# Swap by swap: a minibinder for RsmD

The target is the 16S rRNA (guanine(966)-N(2))-methyltransferase RsmD from Clostridia.

Target sequence: MRIIAGSARGRRFDAPEGRNTRPTLDRVKEAMFGMIQFDIENTQVLDLFSGSGSLGLEALSRGGAHCVFCDNDKKSIQVIKHNVEALGFGGRSEVLFGDAFALLPLLSAEKRRFSLVLLDPPYESDFYSRAVNELVRLNLLEDGCIILAEHAFKRPPQFNCPNISCGKTHKYGDAAVTKIIYSEQREEQS

Starting minibinder: QYFSVDVYRPLPGPRPTEEELERERERVEEVIRELRERFGLRVRLLPPERDPDYPFLYWEIEIRL

Predicted starting complex, target first:
């Protein structure tokens, strides 16, 4: 696996062995970050279903200020910690082991706010809508926060949550990417 | 029904001072209080451990959802 752009461009990093989840393809990762190329600098990043940390590491390389990596698999956590240190991102990273839905209240109790969320759960899961609902409910999002969701093209997630808007879904083979924007105010224009 | 979360909190160096350790302890206790009071969660803080192979202290927090 490799970093596509930014300060660590071209550098390789490890993937967890024996994972039964698909890795994000380089072309999909390039497309995801191309959609936000003017918005990524100085972001507070949450990589909620991190796997190898591929998405969060890319965000840091491209100028993200800080990334919280979350995963419920201990092998993945060890790989993420190794990759973060190997790429020199240790001072801009935090790695949390646990169930995503237990970690979100913890982050809220710490009064954390994110400006970029990378959302790549298992395609068959219902975690897309759950995660967005919890992020909003727990006050974890900065105004204007971007959420990038990678999902199966034929199973687009549905969001029924105040204060968010979904952009167009972009197809990349069997994968798709949807950009979601959070706004603190639902401005009824006076 | 408890779900354990491991929090790997890097401290500002491989040998944190007693003051840095106390600051971290106070911060973790405040977070635990918030989880209990604001979210109504049943939370248990395990004694912290120093990882001999990594330059950080970590806390295990058990949360019942």
């Amino acid at each position: 696996m490799r970093i596509i752009a930014g300060s660590a461009r071209g550098r390789r990093f490890d993937a967890p062995e024996g994972r039964n989840t698909r890795p994000t393809l380089d072309r999909v990762k390039e497309a995801m970050f191309g959609m936000i190329q003017f918005d990524i600098e100085n972001t507070q990043v949450l990589d909620l279903f991190s796997g190898s940390g591929s998405l969060g590491l890319e965000a840091l390389s491209r100028g993200g200020a800080h990334c919280v990596f979350c995963d419920n698999d201990k092998k993945s956590i060890q790989v993420i910690k190794h990759n973060v240190e190997a790429l020199g991102f240790g001072g801009r990273s935090e790695v949390l082991f646990g169930d995503a839905f237990a970690l979100l209240p913890l982050l809220s109790a710490e009064k954390r706010r994110f400006s970029l969320v990378l959302l790549d759960p298992p395609y068959e899961s219902d975690f897309y809508s759950r995660a967005v609902n919890e992020l909003v409910r727990l006050n974890l999002l900065e105004d204007g926060c971007i959420i990038l969701a990678e999902h199966a093209f034929k199973r687009p997630p549905q969001f029924n949550c105040p204060n968010i808007s979904c952009g167009k879904t972009h197809k990349y083979g069997d994968a798709a990417v949807t950009k979601i924007i959070y706004s603190e105010q639902r401005e009824e224009q006076s | 029904q408890y779900f354990s979360v491991d929090v790997y909190r890097p401290l500002p160096g491989p040998r944190p001072t007693e003051e840095e350790l106390e600051r971290e302890r106070e911060r973790v206790e405040e977070v635990i209080r918030e989880l209990r009071e604001r979210f109504g969660l049943r939370v248990r803080l395990l004694p912290p451990e120093r990882d001999p192979d990594y330059p950080f202290l970590y806390w295990e927090i058990e949360i019942r959802l």

All structures and binding outcomes here are computed, not measured.

## Round 1: F3H, S4E, D6E, V31T

Swapping in F3H, S4E, D6E and V31T gives a predicted gain over the starting design, making this the current lead. The start has no reliable placement on the target, whereas this version does.

On the binder's first strand, Glu6 pairs backbone to backbone with target Phe97, while Glu4 and Glu6 rest against that residue and form salt bridges with target Lys74. Binder His3 meets target Asp99 and Ala102, and Thr31, on the binder's helix, meets target Glu110. Any of these swaps could contribute.

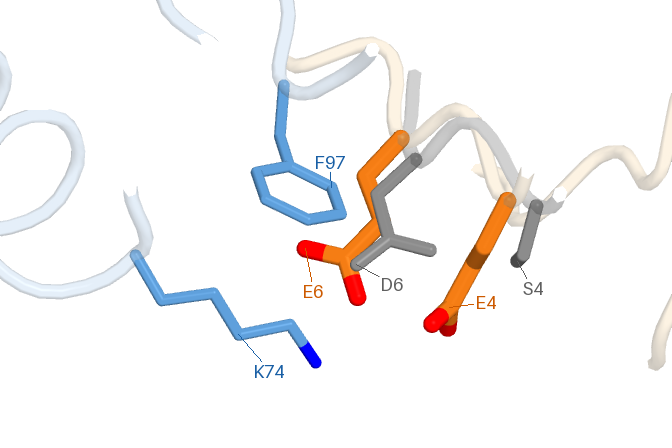
D6E and S4E beside target Lys74 and Phe97, with old side chains gray, new ones orange and target residues blue. Here and below, any dashes link polar atoms that lie close in one sampled model; only those that persist from model to model count as bonds in the text.

## Round 2: P12S, E34A

With P12S and E34A, computed binding goes up sharply, and both carry forward. Binder loop position 12 has no lasting target contact before or after. On the helix, Ala34 stays against target Ala109 but gives up the glutamate's salt bridge to target Lys111. Elsewhere, binder Pro10 now reaches target Gly91, and binder Phe56 reaches target Lys81 and Val84. Better overall seating may outweigh the lost charge pair.

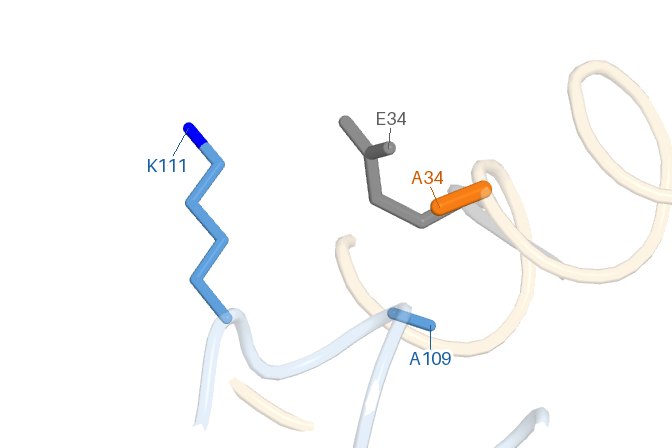
E34A with target Ala109 and Lys111.

## Round 3: Y8S, E18P

The design carrying Y8S and E18P ranks far lower, so the current lead stands. Binder Tyr8 lies against target Ile77, Lys81 and Val95. Serine keeps the backbone pairing with Val95 but trades that packing for a hydrogen bond to Lys81, and binder Asp51 loses its salt bridge to the same lysine. Binder Pro18 is off the interface, though proline can disturb a helix, so either swap could be responsible.

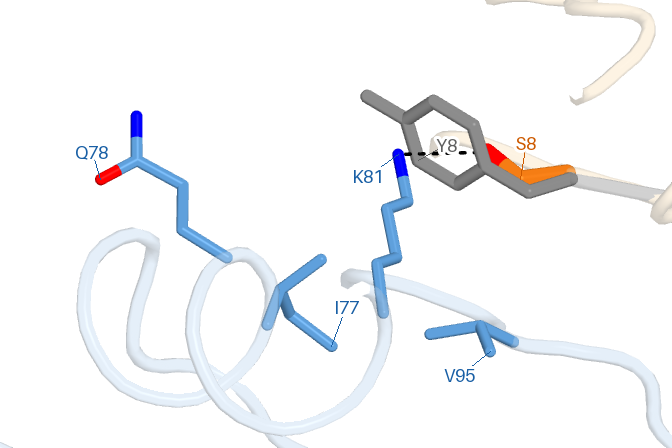
Y8S among target Ile77, Gln78, Lys81 and Val95.

## Round 4: Y8S, R36F

Pairing Y8S with R36F brings a large predicted loss, and neither is kept. The variant cannot be placed with confidence, leaving no new contacts to inspect. It lacks the binder's Tyr8 ring, but also replaces a charged helix residue outside the interface with a hydrophobic one. The two effects cannot be separated.

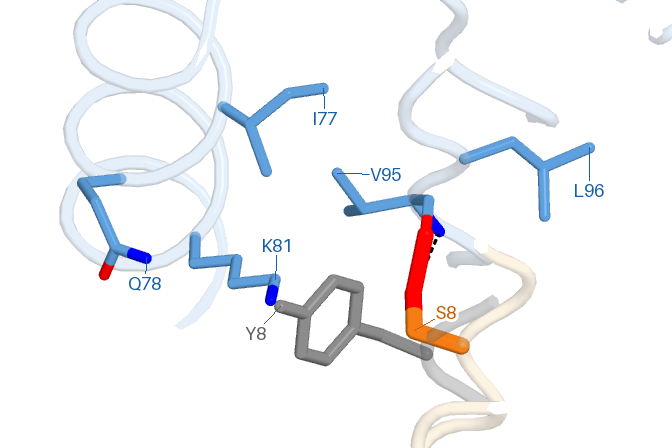
Y8S near target Ile77, Lys81, Val95 and Leu96.

## Round 5: Y8S, L41Y, L65M

Together, Y8S, L41Y and L65M are predicted to destabilize the complex greatly and are set aside. Binder Ser8 touches target Val95 and hydrogen-bonds to Lys81, but loses Ile77. Binder Tyr41 gains packing against target Pro105, and Met65 keeps the leucine's contact with target Ala102. Meanwhile, binder Leu35 and Phe39 lose target Leu106 and Ala109, respectively, so the cost may extend to the helix.

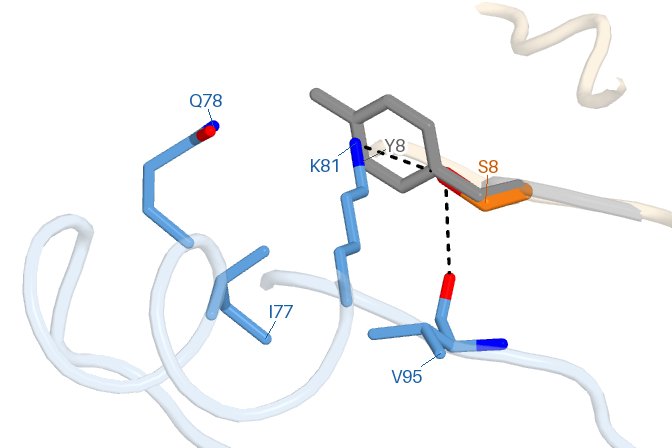
Y8S shown with target Ile77, Gln78, Lys81 and Val95.

## Round 6: E30R, R50P, L65M

The combination of E30R, R50P and L65M ranks higher and becomes the current lead. The contacts do not explain why: binder positions 30, on the helix, and 50, in a loop, make no persistent contact, and terminal position 65 meets target Ala102 with either side chain. L65M has now appeared in both a loss and a gain, showing how little a group's result says about one member.

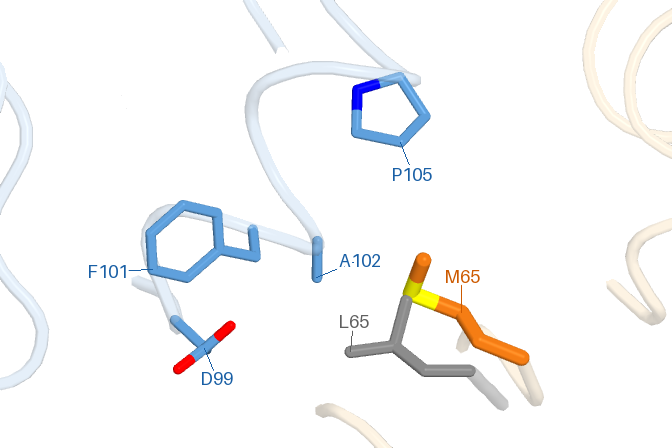
L65M beside target Asp99, Phe101, Ala102 and Pro105.

## Round 7: Y8W, L35Y, Y54L

Computed binding drops steeply with Y8W, L35Y and Y54L, and all are discarded. No dependable pose emerges. In the current lead, binder Tyr8 covers target Ile77, Lys81 and Val95, and binder Leu35 fits against target Pro105 and Ala109. The binder's loop residue Tyr54 lies along target Lys81, His82 and Glu85, hydrogen-bonding to His82. Altering strand, helix and loop at once hides which change matters most.

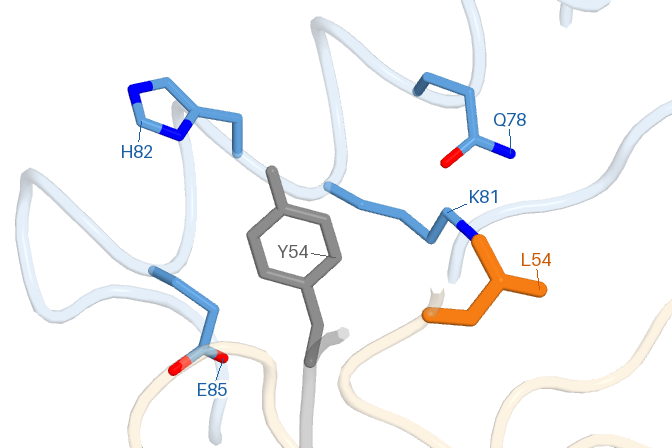
Y54L, with the variant laid onto the earlier design's pose, near target Gln78, Lys81, His82 and Glu85.

## Round 8: P10D, F39I, P55S

A large predicted loss follows P10D, F39I and P55S, leaving the current lead unchanged. Binder Pro10 rests on target Gly91, whereas aspartate only grazes Gly90. Binder Ile39 picks up target Pro105 and Ser108 but loses Leu138. In the binder's loop, Ser55 leaves target Glu85, and neighboring Tyr54 loses its hydrogen bond to target His82. Proline's rigidity may help hold this loop in position.

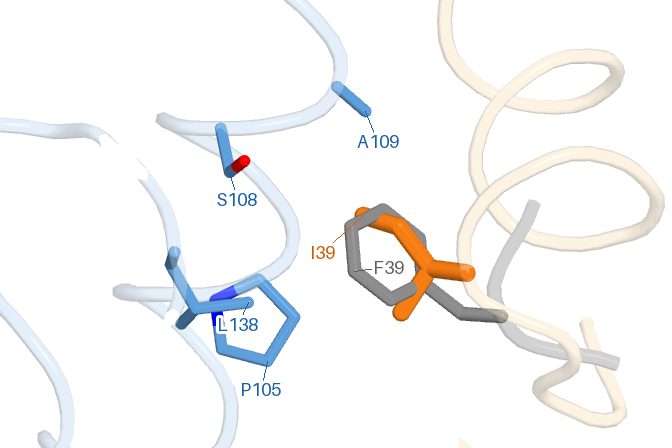
F39I among target Pro105, Ser108, Ala109 and Leu138.

## Round 9: Y2I, L41Y

Y2I and L41Y are predicted to stabilize the complex, and both join the current lead. Binder position 2 stays clear of the target. At loop position 41, leucine only brushes target Pro105, while tyrosine settles against it. Aromatic rings stack well on proline, a plausible source of the gain, although the swap is not tested alone. Binder Phe39 also shifts from target Ala109 to Pro105, and binder Arg27 gains a salt bridge to target Glu110.

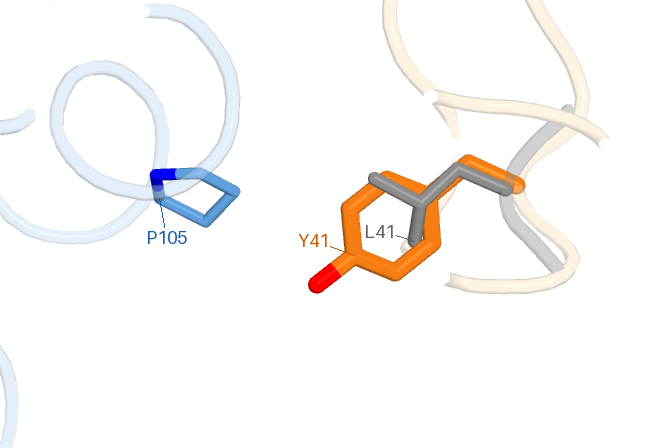
L41Y next to target Pro105.

## Round 10: E6Q, R27A, R38Y

With E6Q, R27A and R38Y, the design ranks lower and is dropped. Each swap removes a binder charge. Gln6 keeps its backbone pairing but loses the salt bridge to target Lys74. On the helix, Ala27 gives up bridges to target Glu94 and Glu110, and Tyr38 loses the hydrogen bonding to target Ser108. These polar links probably help collectively.

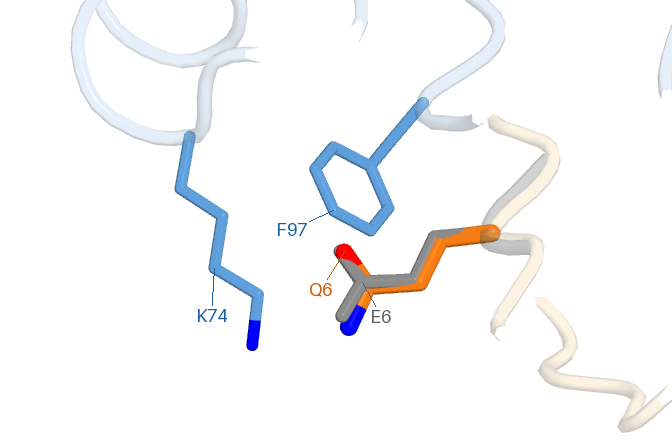
E6Q with target Lys74 and Phe97.

## Round 11: Y8S, P47S

Computed binding goes down with Y8S and P47S, so neither carries forward. Binder Ser8 again exchanges packing on target Ile77 and Lys81 for a hydrogen bond to the lysine. Binder position 47 has no stable target contact, but removing its proline could loosen the loop, so the loss cannot be assigned to serine at 8 alone.

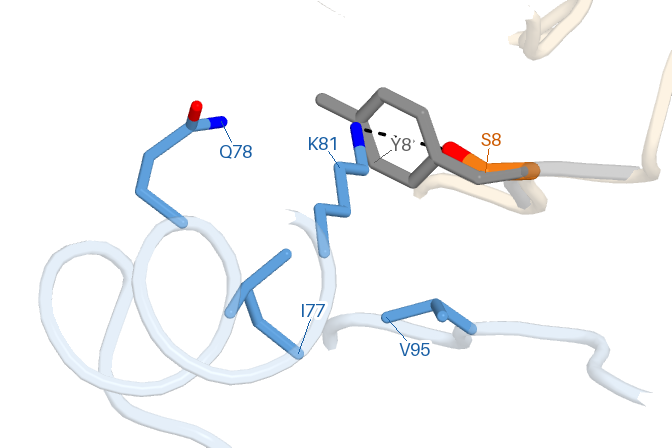
Y8S alongside target Ile77, Gln78, Lys81 and Val95.

## Round 12: E4Q, E6S, Y54F

E4Q, E6S and Y54F produce a large predicted loss, and the current lead holds. Binder position 4 now only skims the target with either residue, while Ser6 forfeits the salt bridge to target Lys74. Binder Phe54 lacks tyrosine's hydroxyl and sits against target Gln78 instead of Lys81, His82 and Glu85. The hydrogen bond to His82 may help locate the ring, making a conservative-looking swap consequential.

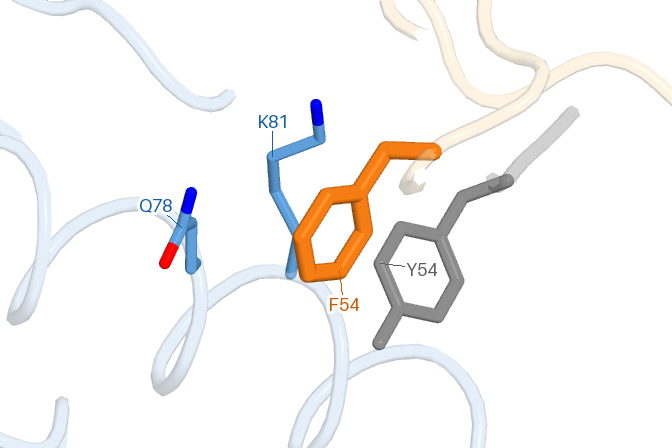
Y54F, with the old binder laid onto the new pose, beside target Gln78 and Lys81.

## Round 13: V5L, E6V, Y41M, F56Y

The variant with V5L, E6V, Y41M and F56Y ranks far lower and is not kept. Binder Leu5 extends beyond target Leu103 to Gly98, Ala102 and Leu106, and Met41 retains target Pro105. However, binder Val6 cannot form a salt bridge with target Lys74. On the binder's third strand, Tyr56 barely reaches target Val84 and Glu85, where phenylalanine packs, and nearby Tyr54 loses its bond to target His82. Extra hydrophobic contact apparently fails to compensate.

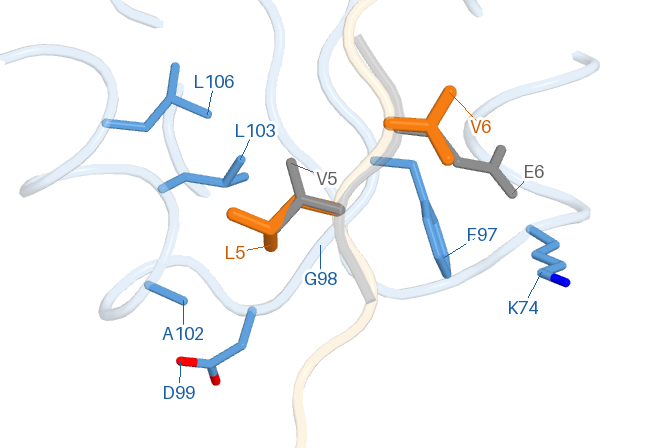
V5L and E6V near target Lys74, Phe97, Ala102, Leu103 and Leu106.

## Round 14: E4Q, P10A, Y54I

Introducing E4Q, P10A and Y54I is predicted to destabilize the complex severely, so the current lead stays. Binder position 4 remains marginal, and Ala10 replaces proline's packing on target Gly91 with glancing contacts. Binder Ile54 merely brushes target Lys81 and loses His82 and Glu85. A short, branched side chain seems a poor substitute for tyrosine along this polar target helix.

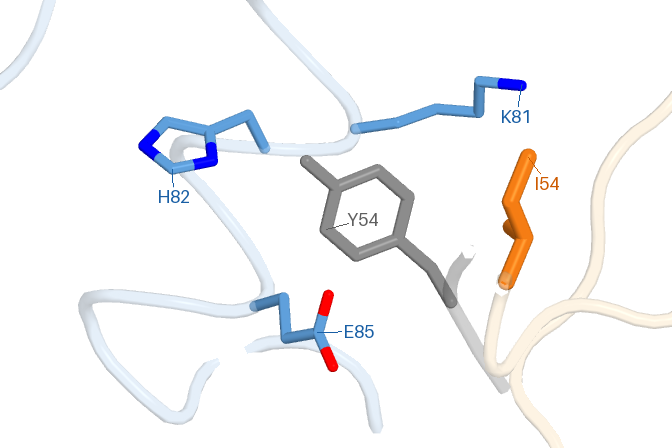
Y54I with target Lys81, His82 and Glu85.

## Round 15: Y8S, Y58V, E60R

Y8S, Y58V and E60R yield a predicted gain, and all enter the current lead. Binder Ser8 behaves much as in the losing rounds, hydrogen-bonding to target Lys81 and pairing with Val95. The difference lies on the binder's third strand: Val58 lightly touches target Lys81, Phe56 gains target Val95, and Arg60 stays off the interface.

Perhaps shrinking positions 8 and 58 together permits repacking, though the contacts do not prove it. Repeated losses in other combinations need not rule a swap out.

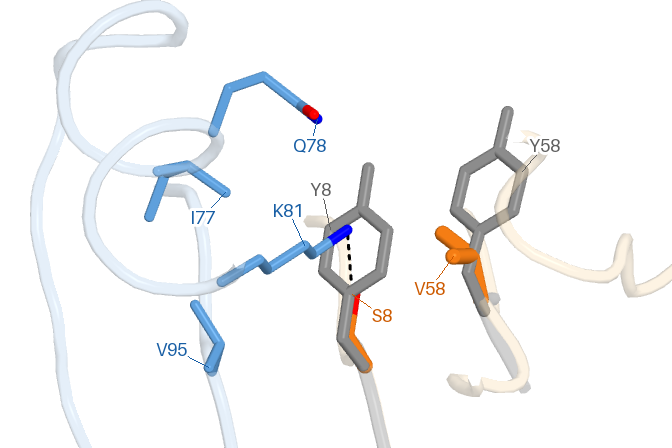
Y8S and Y58V beside target Ile77, Gln78, Lys81 and Val95.

## Round 16: L35Y, F56Y

With L35Y and F56Y, computed binding falls far below the current lead's, and both are rejected. The binder no longer has a trustworthy pose. Its Leu35 had fitted against target Pro105 and Ala109, and its Phe56 against target Lys81, Val84, Glu85 and Val95. Added bulk or a buried hydroxyl may suit these sites poorly. Both swaps also accompany earlier large losses, though neither is tested alone.

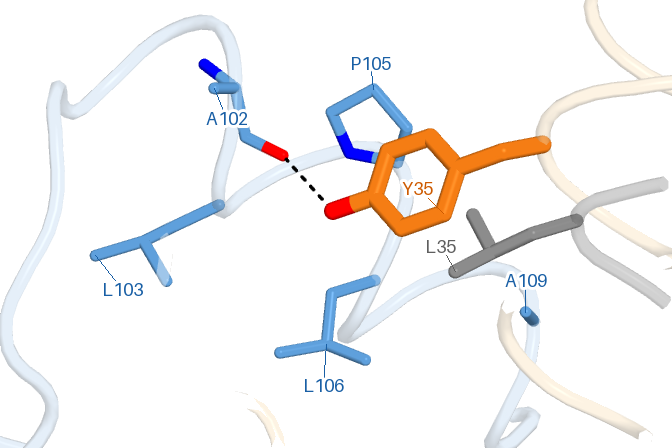
L35Y among target Ala102, Leu103, Pro105, Leu106 and Ala109.

## Round 17: Y41L, I63V

Y41L and I63V bring a large predicted loss and are left behind. Returning binder position 41 to leucine reduces its contact with target Pro105 to a graze, consistent with round 9. On the binder's third strand, the shorter Val63 loses isoleucine's faint contact with target Ala102 and Leu106. Both swaps thin the packing against the same target helix, which may explain the result.

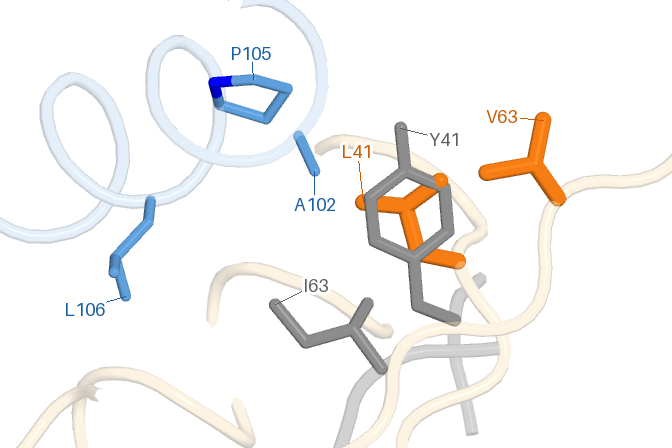
Y41L and I63V near target Ala102, Pro105 and Leu106.

## Round 18: E6S, V7I, S8V, R38N

The design with E6S, V7I, S8V and R38N ranks lower, and the current lead remains. The backbone pairing survives, and binder Ile7 meets target Leu96 and Leu106 just as valine does. Binder Ser6, however, loses target Lys74, Val8 trades the hydrogen bond to target Lys81 for packing, and Asn38 loses target Ser108. As in round 10, missing polar links are a likely cause.

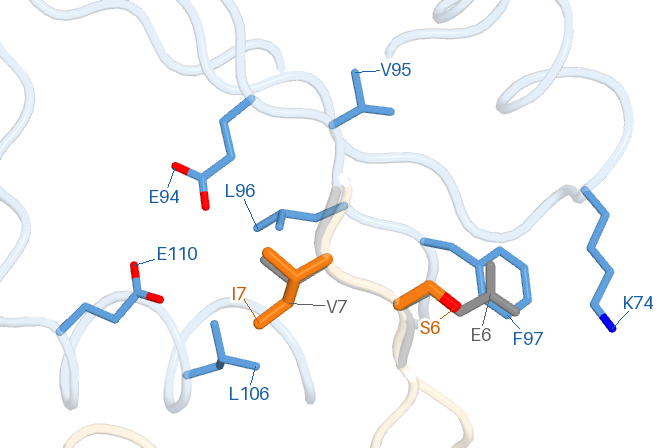
V7I and E6S with target Lys74, Leu96, Phe97 and Leu106.

## The resulting design

The best design comes from round 15 and ranks far higher than the start, with a confidently predicted interface. It carries Y2I, F3H, S4E, D6E, Y8S, P12S, E30R, V31T, E34A, L41Y, R50P, Y58V, E60R and L65M.

Final sequence: QIHEVEVSRPLSGPRPTEEELERERERVERTIRALRERFGYRVRLLPPEPDPDYPFLVWRIEIRM

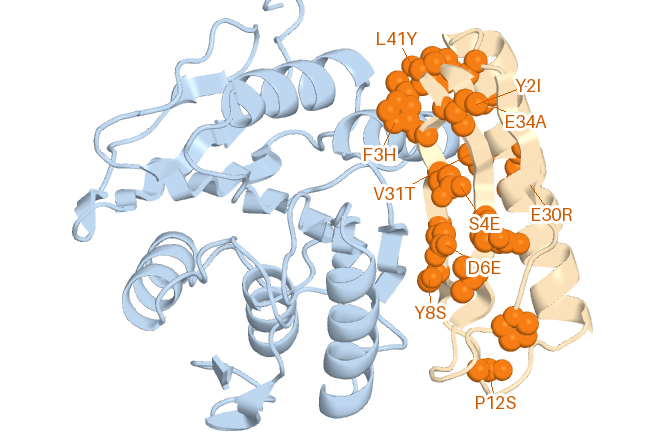
The whole final complex, with the target pale blue, the binder pale orange and side chains that differ from the start as orange spheres.

## What this target wants from a binder

The predictions favor a binder strand whose backbone pairs with target Phe97 and Val95 through positions 6 and 8. Along it, they favor glutamate at 6 for target Lys74, compact hydrophobic residues at 5 and 7 for the target's leucines, and proline at 10. Position 8 appears to depend on context: serine features in a gain only alongside Val58 and Arg60.

Against target Pro105 and Ala109, the preferred binder surface is largely nonpolar, with a small Ala34, an aliphatic Leu35, and aromatic Phe39 and Tyr41. Around it, binder Arg9 and Arg27 complement target Glu94 and Glu110, while Arg38 hydrogen-bonds to target Ser108. Along the target helix spanning Lys81 to Glu85, the predictions favor the binder's acidic Asp51, hydrogen-bonding Tyr54, rigid Pro55 and nonpolar Phe56.

They disfavor replacing binder Tyr54, putting tyrosine at 35 or 56, giving up the ring at 41, and removing the charges at 6, 27 or 38. Because every round combines swaps, these preferences are best supported where the same pattern recurs with different partners.